A protein surface that mixes exposed aromatic rings, charged side chains and open stretches of backbone poses a chemical problem: a binder must cover the greasy groups without leaving buried polar ones unpaired. The site considered here, formed by helices and loops of an Enterococcus nucleotidase, is such a surface.

The target, possibly a single domain of the enzyme, has this sequence: MEIIAIDIDGTLTGNELECQLYSKWLGRKIKPSELTDYDVTKVLGMTKEFEKLKWLENAFYFYKNVEIDEIATKKIMEIASGYDHVIIMTKRFGWSSTVTSEWLDTHNIRYDKLVCTNEYSKMLFLDAYGITGIVEDNPYLTREIKNCRKGIKTYLVERPYNSVDDCDVYIKGSF

The starting design is a 66-residue minibinder with two helices: MTRRERMRFLELARAEFEQSYAKLKRELRRTDDPEEKKHIRESLRKRKLLIKIVRKAIRRLRREGR

Here is the predicted structure of the unmutated complex.
């Protein structure tokens, strides 16, 4: 049985609303090209505490309103059609399952199960759900999987903060 | 969002973080695998920081409402 896990934020979604929020919080124009590290606190001049607070305050708004990356999503759904089971696996907060499922339905994303890990490491979930493929934007996660879970095929959506070297399959996204 | 809606979401987040922190602590005591213990401890540290941040936000929002 082949089971694919698909991330939401940065994978099915673009950076437009994300950068609008960063621009508002920092008082200057932040472009997607400035997101050169997955951990934005390393490149945008904010502390981890500030970032966490702002995301806590704005998470519901973001989850409801974030734009889909149509180019990446089309390719991801084509890849997912080769799998027996599709799990949407996101680090979004546990309370977000309703707003998240509504977003997925609005954008016609076909899936069998939604798992909100509530900020827990996805590494804790891979074996429990029998994951054989994973689609992500996070190069730290795909590198760890390549090192520790070689039976899992890694797909990475191209973003300024990742590289073809961090995955088995590199997917073109919107810019 | 209104101040009331913001307070409601912050209180829900705090409650959920506190419940999951307690659940993770129980899981840590029942786990024998050193690598799994490592991931659980990292999650506990992150959750403790989130609880601190959300409590601070709630206190600030209560003061601003006076």
């Amino acid at each position: 049985m082949e089971i694919i896990a698909i991330d939401i934020d940065g994978t099915l979604t673009g950076n437009e609303l994300e950068c609008q929020l960063y621009s508002k919080w920092l008082g200057r124009k932040i472009k997607p090209s400035e997101l050169t590290d997955y951990d934005v606190t390393k490149v945008l001049g904010m502390t981890k505490e500030f970032e966490k607070l702002k995301w806590l305050e704005n998470a519901f708004y973001f989850y409801k309103n974030v734009e889909i990356d149509e180019i990446a999503t089309k390719k991801i759904m084509e890849i997912a059609s080769g799998y027996d089971h599709v799990i949407i696996m996101t680090k979004r907060f546990g309370w977000s399952s309703t707003v998240t499922s509504e977003w997925l339905d609005t954008h016609n994303i076909r899936y069998d199960k939604l798992v909100c890990t509530n900020e827990y490491s996805k590494m804790l979930f891979l074996d429990a759900y029998g994951i054989t493929g994973i689609v992500e934007d996070n190069p730290y996660l795909t590198r760890e999987i390549k090192n520790c879970r070689k039976g899992i095929k890694t797909y990475l959506v191209e973003r300024p903060y990742n590289s073809v070297d961090d995955c088995d399959v590199y997917i073109k996204g919107s810019f | 969002m209104t101040r009331r809606e913001r307070m409601r979401f912050l209180e829900l987040a705090r409650a959920e973080f506190e419940q999951s922190y307690a659940k993770l602590k129980r899981e840590l005591r029942r786990t024998d695998d050193p690598e799994e213990k490592k991931h659980i401890r990292e999650s506990l540290r992150k959750r403790k920081l989130l609880i601190k941040i959300v409590r601070k936000a709630i206190r600030r929002l209560r003061r601003e409402g006076r």

Every structure and outcome here is computed, with effects on binding estimated from models of the complex rather than measured. Each design is compared with its parent, the best design so far. Target residues are written with a letter and number (Y120), while binder residues are identified by position.

## Design 1: position 16

Changing E to Q at position 16, in the first helix, leaves the design level with its parent in silico. The glutamate lies against G94, whereas the neutral amide rests on W95. Elsewhere the binder gains contacts with S121 and L124 and loses one with F60, changes that may offset each other. The starting design remains the parent.

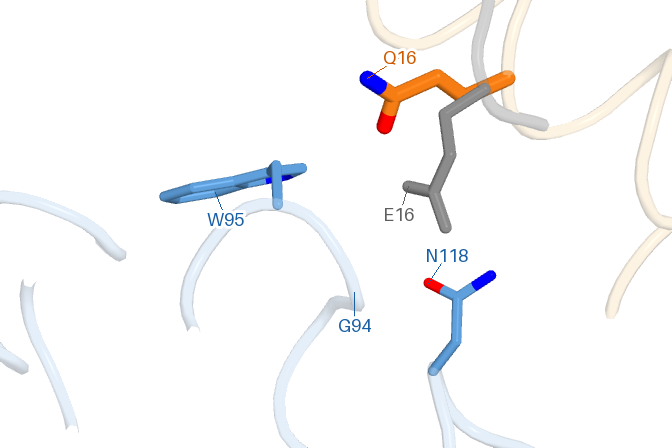
E to Q at position 16 beside G94, W95 and N118, with the old side chain gray, the new one orange and target residues blue. Only one of the repeated predictions is pictured each time, with dashes for its possible hydrogen bonds; the text follows the consensus of the predictions, so the two can differ.

## Design 2: position 47

With R to Q at position 47, in the second helix, the design outperforms its parent in silico by a wide margin. Both side chains hydrogen-bond to the N118 backbone, but glutamine gives up arginine's packing against Y120. New hydrogen bonds also link position 20 to N118 and position 39 to S121. A shorter, uncharged donor may let both helices settle against this loop. The mutation is carried forward.

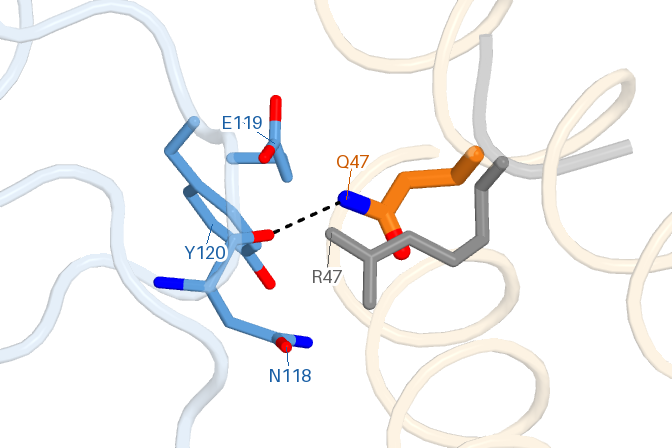
R to Q at position 47, with target residues N118, E119 and Y120.

## Design 3: position 20

The mutation S to Y at position 20 badly underperforms in silico. From the first helix, serine hydrogen-bonds to N118 and Y120. Tyrosine lies against both, but its hydrogen bonding is limited to a backbone interaction with Y120. The ring's added surface seems a poor exchange for a small, well-placed hydroxyl, and serine stays.

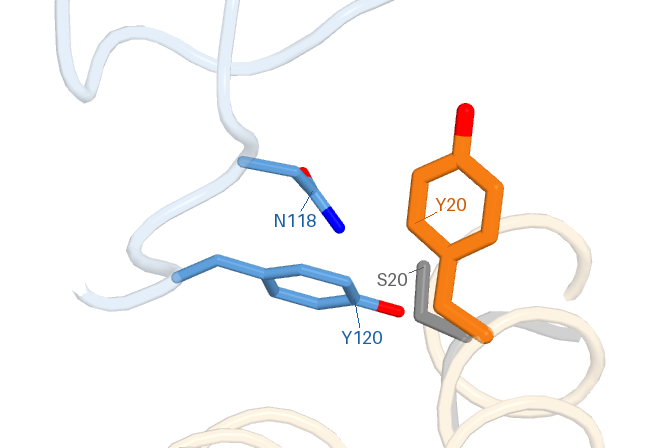
S to Y at position 20, beside target residues N118 and Y120.

## Design 4: positions 17 and 43

Combining F to L at position 17 with S to A at position 43 gives a design that greatly underperforms in silico. Phenylalanine spans L56, F93 and N118, while leucine reaches only F93. In the second helix, alanine touches Y120 but cannot replace serine's hydrogen bond to the S121 backbone. Either loss could be responsible, and neither mutation is kept.

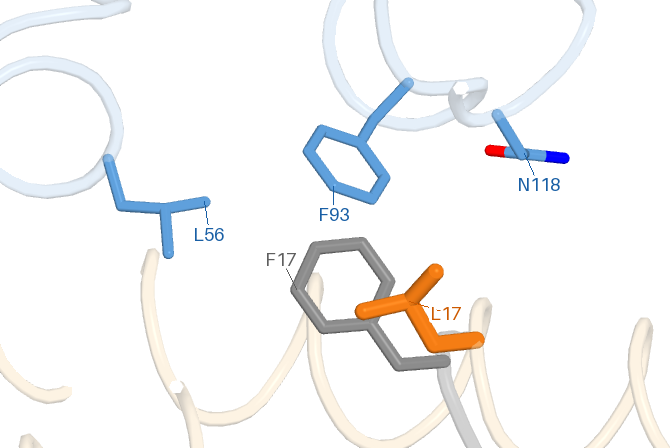
F to L at position 17, among target residues L56, F93 and N118.

## Design 5: positions 47 and 50

This design carries Q to V at position 47 and L to V at position 50, and it underperforms severely in silico. Valine at 47 meets Y120 but has no side-chain donor for the N118 backbone. Valine at 50 retains K52 and loses E119. Lost contacts and valine's modest helix propensity may both contribute, so the cost cannot be assigned to one site. The parent stands.

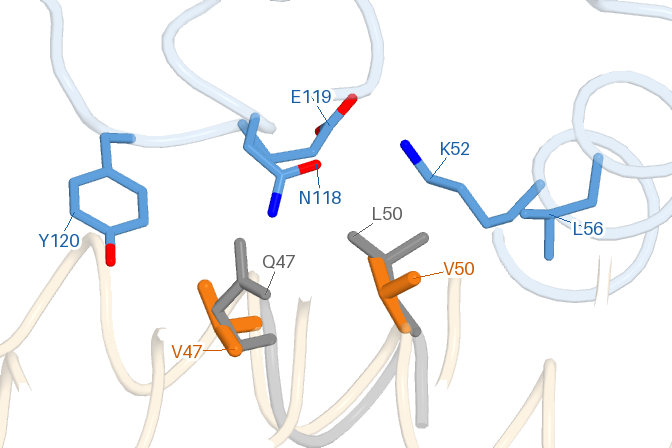
Q to V at position 47 and L to V at position 50, with target residues K52, L56, N118, E119 and Y120.

## Design 6: position 13

A to P at position 13 underperforms the parent in silico. Alanine only grazes L56 and W95. Proline sits more firmly against W95, but position 9 loses its own contact with that ring. Because proline lacks a backbone NH, it probably disturbs the first helix. The mutation is dropped.

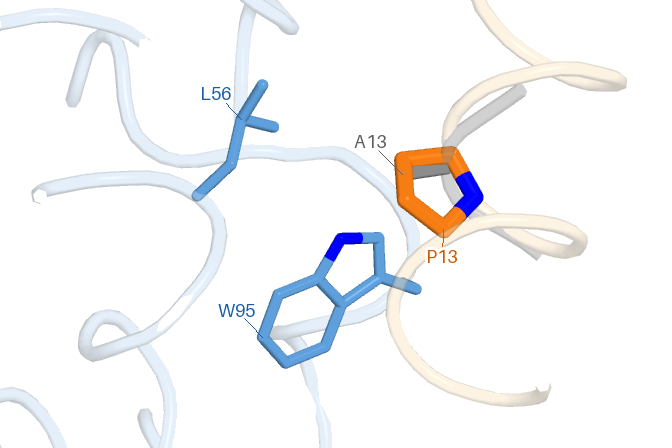
A to P at position 13, near target residues L56 and W95.

## Design 7: position 57

After A to V at position 57, late in the second helix, the design underperforms in silico. A glancing contact with L53 becomes real packing, and position 50 picks up F93. These gains do not explain the decline. Alanine is retained.

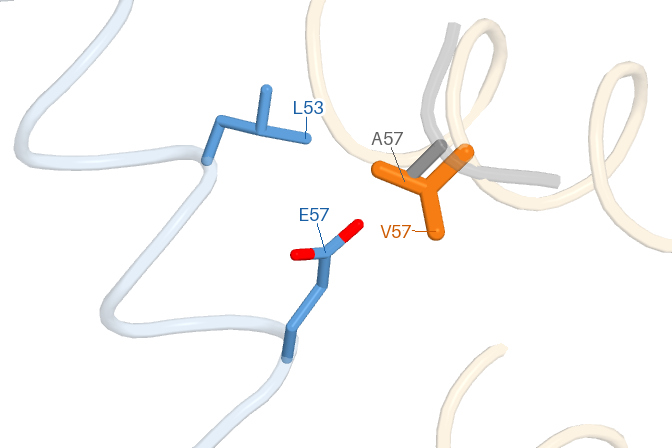
A to V at position 57, with target residues L53 and E57.

## Design 8: position 13

A design bearing A to S at position 13 outperforms its parent in silico. Where alanine merely brushes L56 and W95, serine forms a hydrogen bond to W95, and no other contacts change. The likely benefit is a polar partner for the tryptophan at little cost in volume. This design becomes the parent.

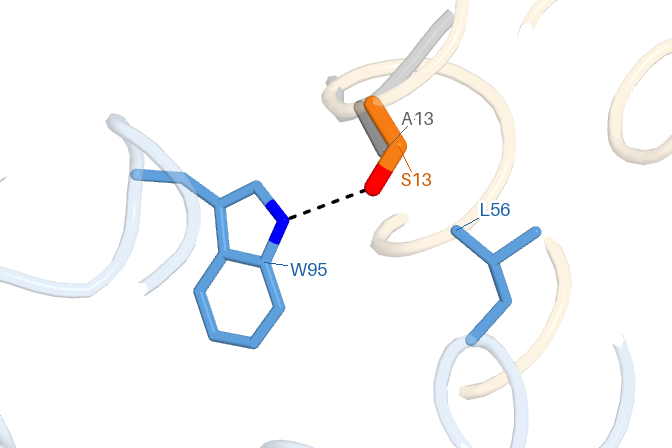
A to S at position 13, beside target residues L56 and W95.

## Design 9: positions 13 and 49

Together, S to F at position 13 and L to E at position 49 underperform heavily in silico. Phenylalanine trades the hydrogen bond for packing against L56 and W95. Position 1 loses F60, and position 9 loses F60 and W95, suggesting that the ring displaces the start of the binder despite new contacts elsewhere. Position 49, previously just within reach of E49 and K52, now has no lasting partner and may share the blame. Both mutations are discarded.

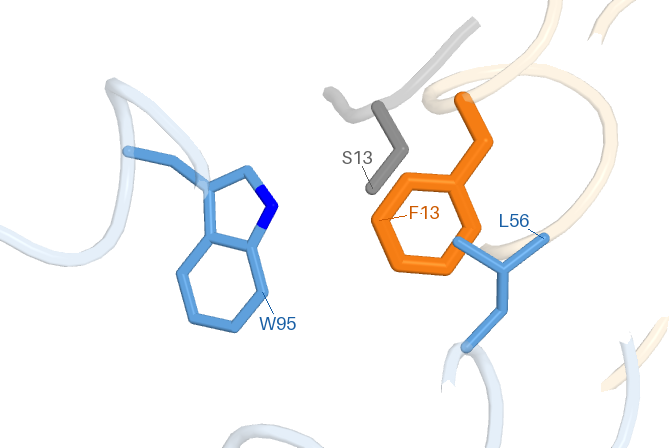
S to F at position 13, with target residues L56 and W95.

## Design 10: positions 9 and 53

Pairing F to L at position 9 with I to V at position 53 yields a design that outperforms the parent in silico. Each smaller side chain keeps its predecessor's partners: F60 and W95 for position 9, and E49, K52, L53 and L56 for position 53. The binder's arginine at position 60 also comes to rest on L53. Less bulk may allow a closer fit, although neither mutation is tested alone. Both pass into the new parent.

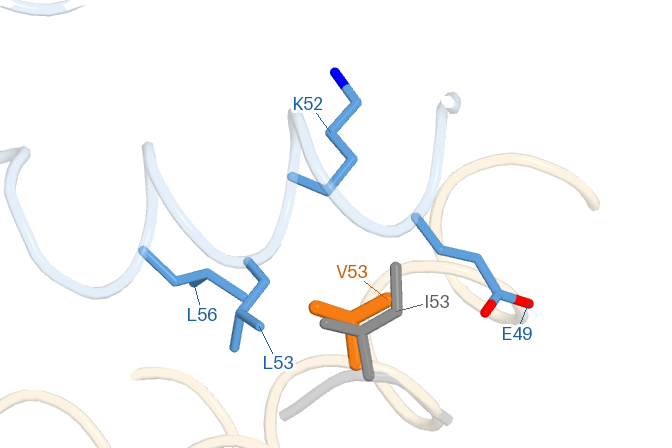
I to V at position 53, among target residues E49, K52, L53 and L56.

## Design 11: positions 10 and 16

L to F at position 10, with E to N at position 16, roughly matches the parent in silico. Phenylalanine keeps leucine's contact with L56 and adds E57. In this parent, glutamate packs against G94 and W95 and hydrogen-bonds to their backbone, whereas the shorter asparagine scarcely reaches them or N118. Position 60 also leaves L53 and moves away from the like-charged K54. The exchanges bring no clear benefit, and the parent is retained.

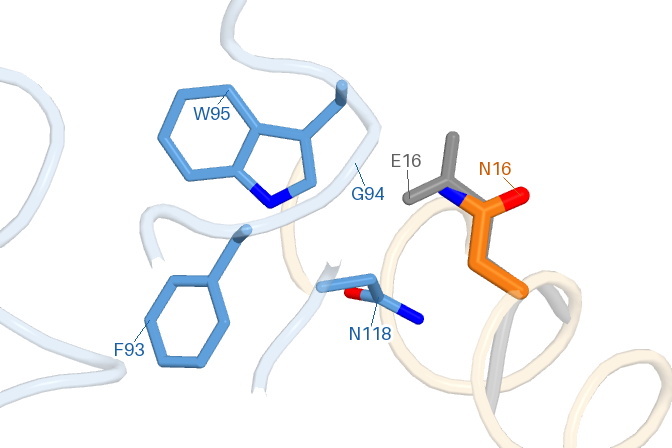
E to N at position 16, near target residues F93, G94, W95 and N118.

## Design 12: positions 20 and 24

With S to W at position 20 and L to I at position 24, the design underperforms in silico. Isoleucine preserves leucine's contact with Y120. Tryptophan spreads across T117, N118, Y120 and F125 but forfeits serine's hydrogen bonds, and the binder's salt bridges to E49 and E144 disappear. The earlier tyrosine result makes position 20 the likelier cause. Neither mutation is adopted.

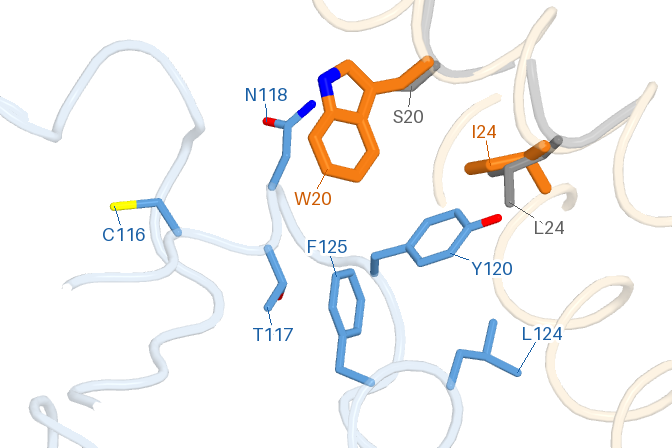
S to W at position 20 and L to I at position 24, with target residues C116, T117, N118, Y120, L124 and F125.

## Design 13: position 46

Mutating K to W at position 46 makes little difference in silico. This second-helix lysine forms a salt bridge with E119 but sits near the positive K52 and K91. Tryptophan removes both attraction and repulsion, and lies along K48 and K52 instead. The effects plausibly cancel, and lysine stays.

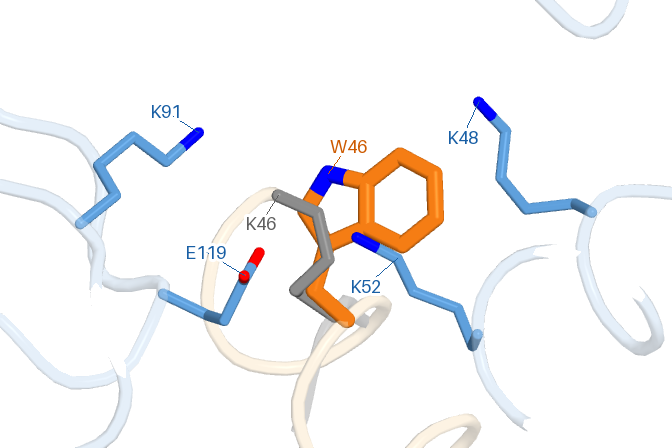
K to W at position 46, among target residues K48, K52, K91 and E119.

## Design 14: positions 6 and 16

The design with R to Q at position 6 and E to N at position 16 performs on a par with its parent in silico. Early in the first helix, arginine has no stable partner, while glutamine hydrogen-bonds to the E57 backbone. Asparagine again gives up the bonds to G94 and W95. The changes either balance or matter little, and neither is kept.

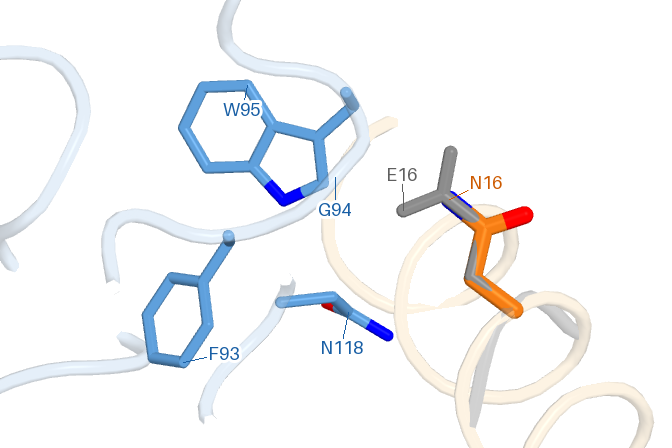
E to N at position 16, with target residues F93, G94, W95 and N118.

## Design 15: positions 6 and 56

When R to Q at position 6 accompanies K to L at position 56, performance in silico is essentially unchanged. Glutamine now only skims E57, so its hydrogen bond appears unreliable. Leucine loses the lysine's faint contact with L53. Both positions seem peripheral, and the parent stands.

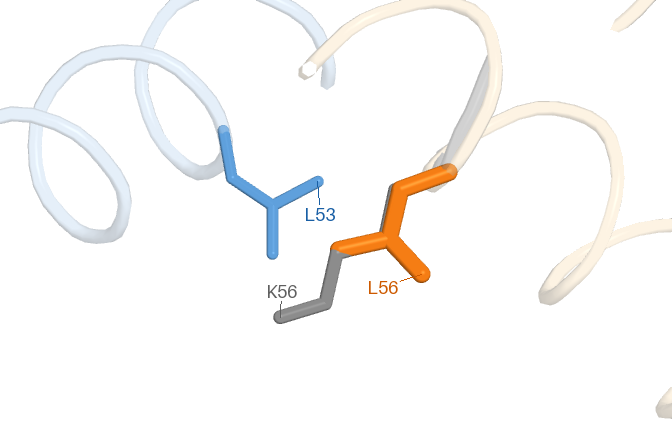
K to L at position 56, near target residue L53.

## Design 16: position 16

On its own, E to N at position 16 about equals the parent in silico. Packing and backbone hydrogen bonds at G94 and W95 give way to marginal contacts. With no second mutation to compensate, the result suggests that glutamate's interactions contribute little net benefit, perhaps because removing water from a carboxylate is costly. The parent keeps its glutamate.

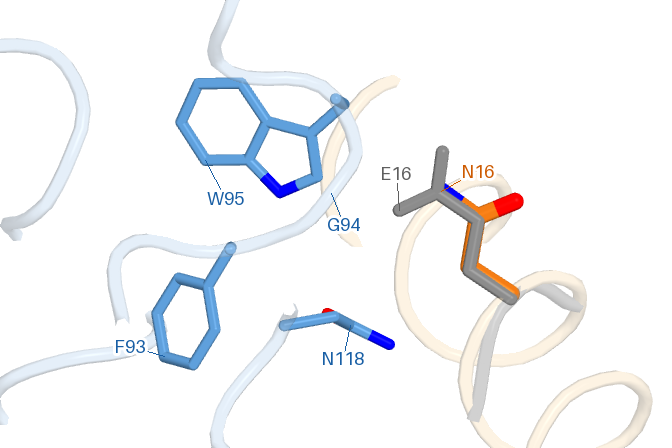
E to N at position 16, beside target residues F93, G94, W95 and N118.

## Design 17: positions 16 and 35

E to N at position 16 plus E to Q at position 35 neither outperforms nor underperforms appreciably in silico. Asparagine withdraws from G94 and W95 as before. Glutamine, in the second helix, removes a negative charge near E144 and only lightly touches E144 and C148. The repulsion it relieves is probably mild, and the parent is unchanged.

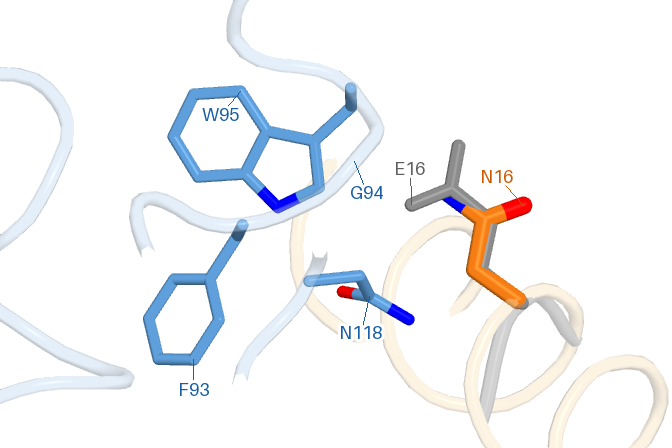
E to N at position 16, shown with target residues F93, G94, W95 and N118.

## Design 18: position 64

Changing E to A at position 64 produces a near tie with the parent in silico. Neither side chain makes a persistent target contact from this end of the second helix, which probably explains the indifference. The mutation is not retained.

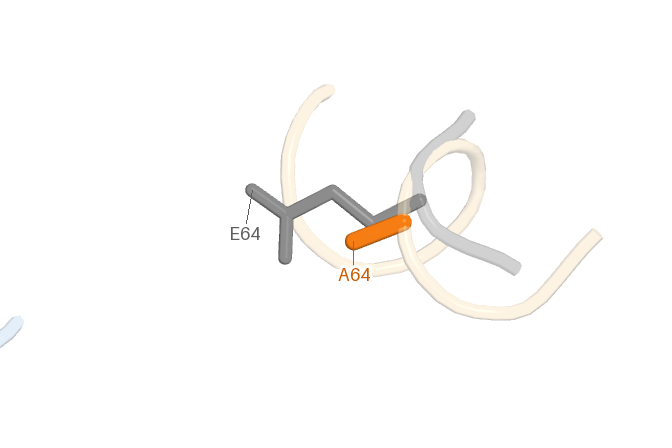
E to A at position 64, with no target residue close enough to be drawn.

## What the predictions favor

The best design overall is design 10, which far outperforms the start in silico and has a confidently predicted interface. It carries F to L at position 9, A to S at position 13, R to Q at position 47 and I to V at position 53.

Its sequence is: MTRRERMRLLELSRAEFEQSYAKLKRELRRTDDPEEKKHIRESLRKQKLLIKVVRKAIRRLRREGR

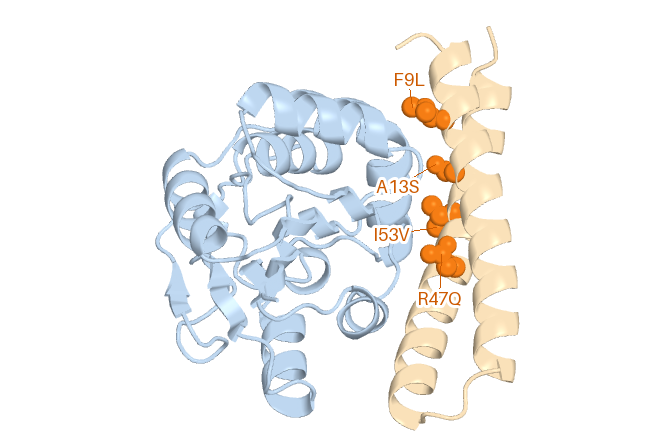
The final complex, with the target pale blue, the binder pale orange and side chains that differ from the start shown as orange spheres.

The predictions favor compact, neutral hydrogen-bonding groups facing the target's loops. The clearest cases are glutamine at position 47 for the N118 backbone, serine at 13 for W95, and serine at 20 for N118 and Y120. Serine at 43, bonded to the S121 backbone, fits the pattern, although it is tested only in a pair.

Around these polar contacts, the models favor hydrophobic side chains of suitable size. Leucine at position 9 covers F60 and W95, phenylalanine at 17 bridges L56 and F93, leucine at 50 reaches K52 and E119, and valine at 53 lies along the target helix from E49 to L56. These preferences all rest on paired mutations. Salt bridges from positions 38, 52 and 60 to E144, E49 and E57, respectively, appear in the model but are not tested directly, while the substitutions tried at charged positions 6, 16, 35, 46, 56 and 64 change little.

The predictions argue against aromatic rings at positions 13 and 20, proline at 13 and valine at 57, and against the paired changes that shorten 17 or 50 while removing the hydrogen bond at 43 or 47. For predicted binding to this target, preserving small, well-placed polar groups appears to count for more than adding bulk.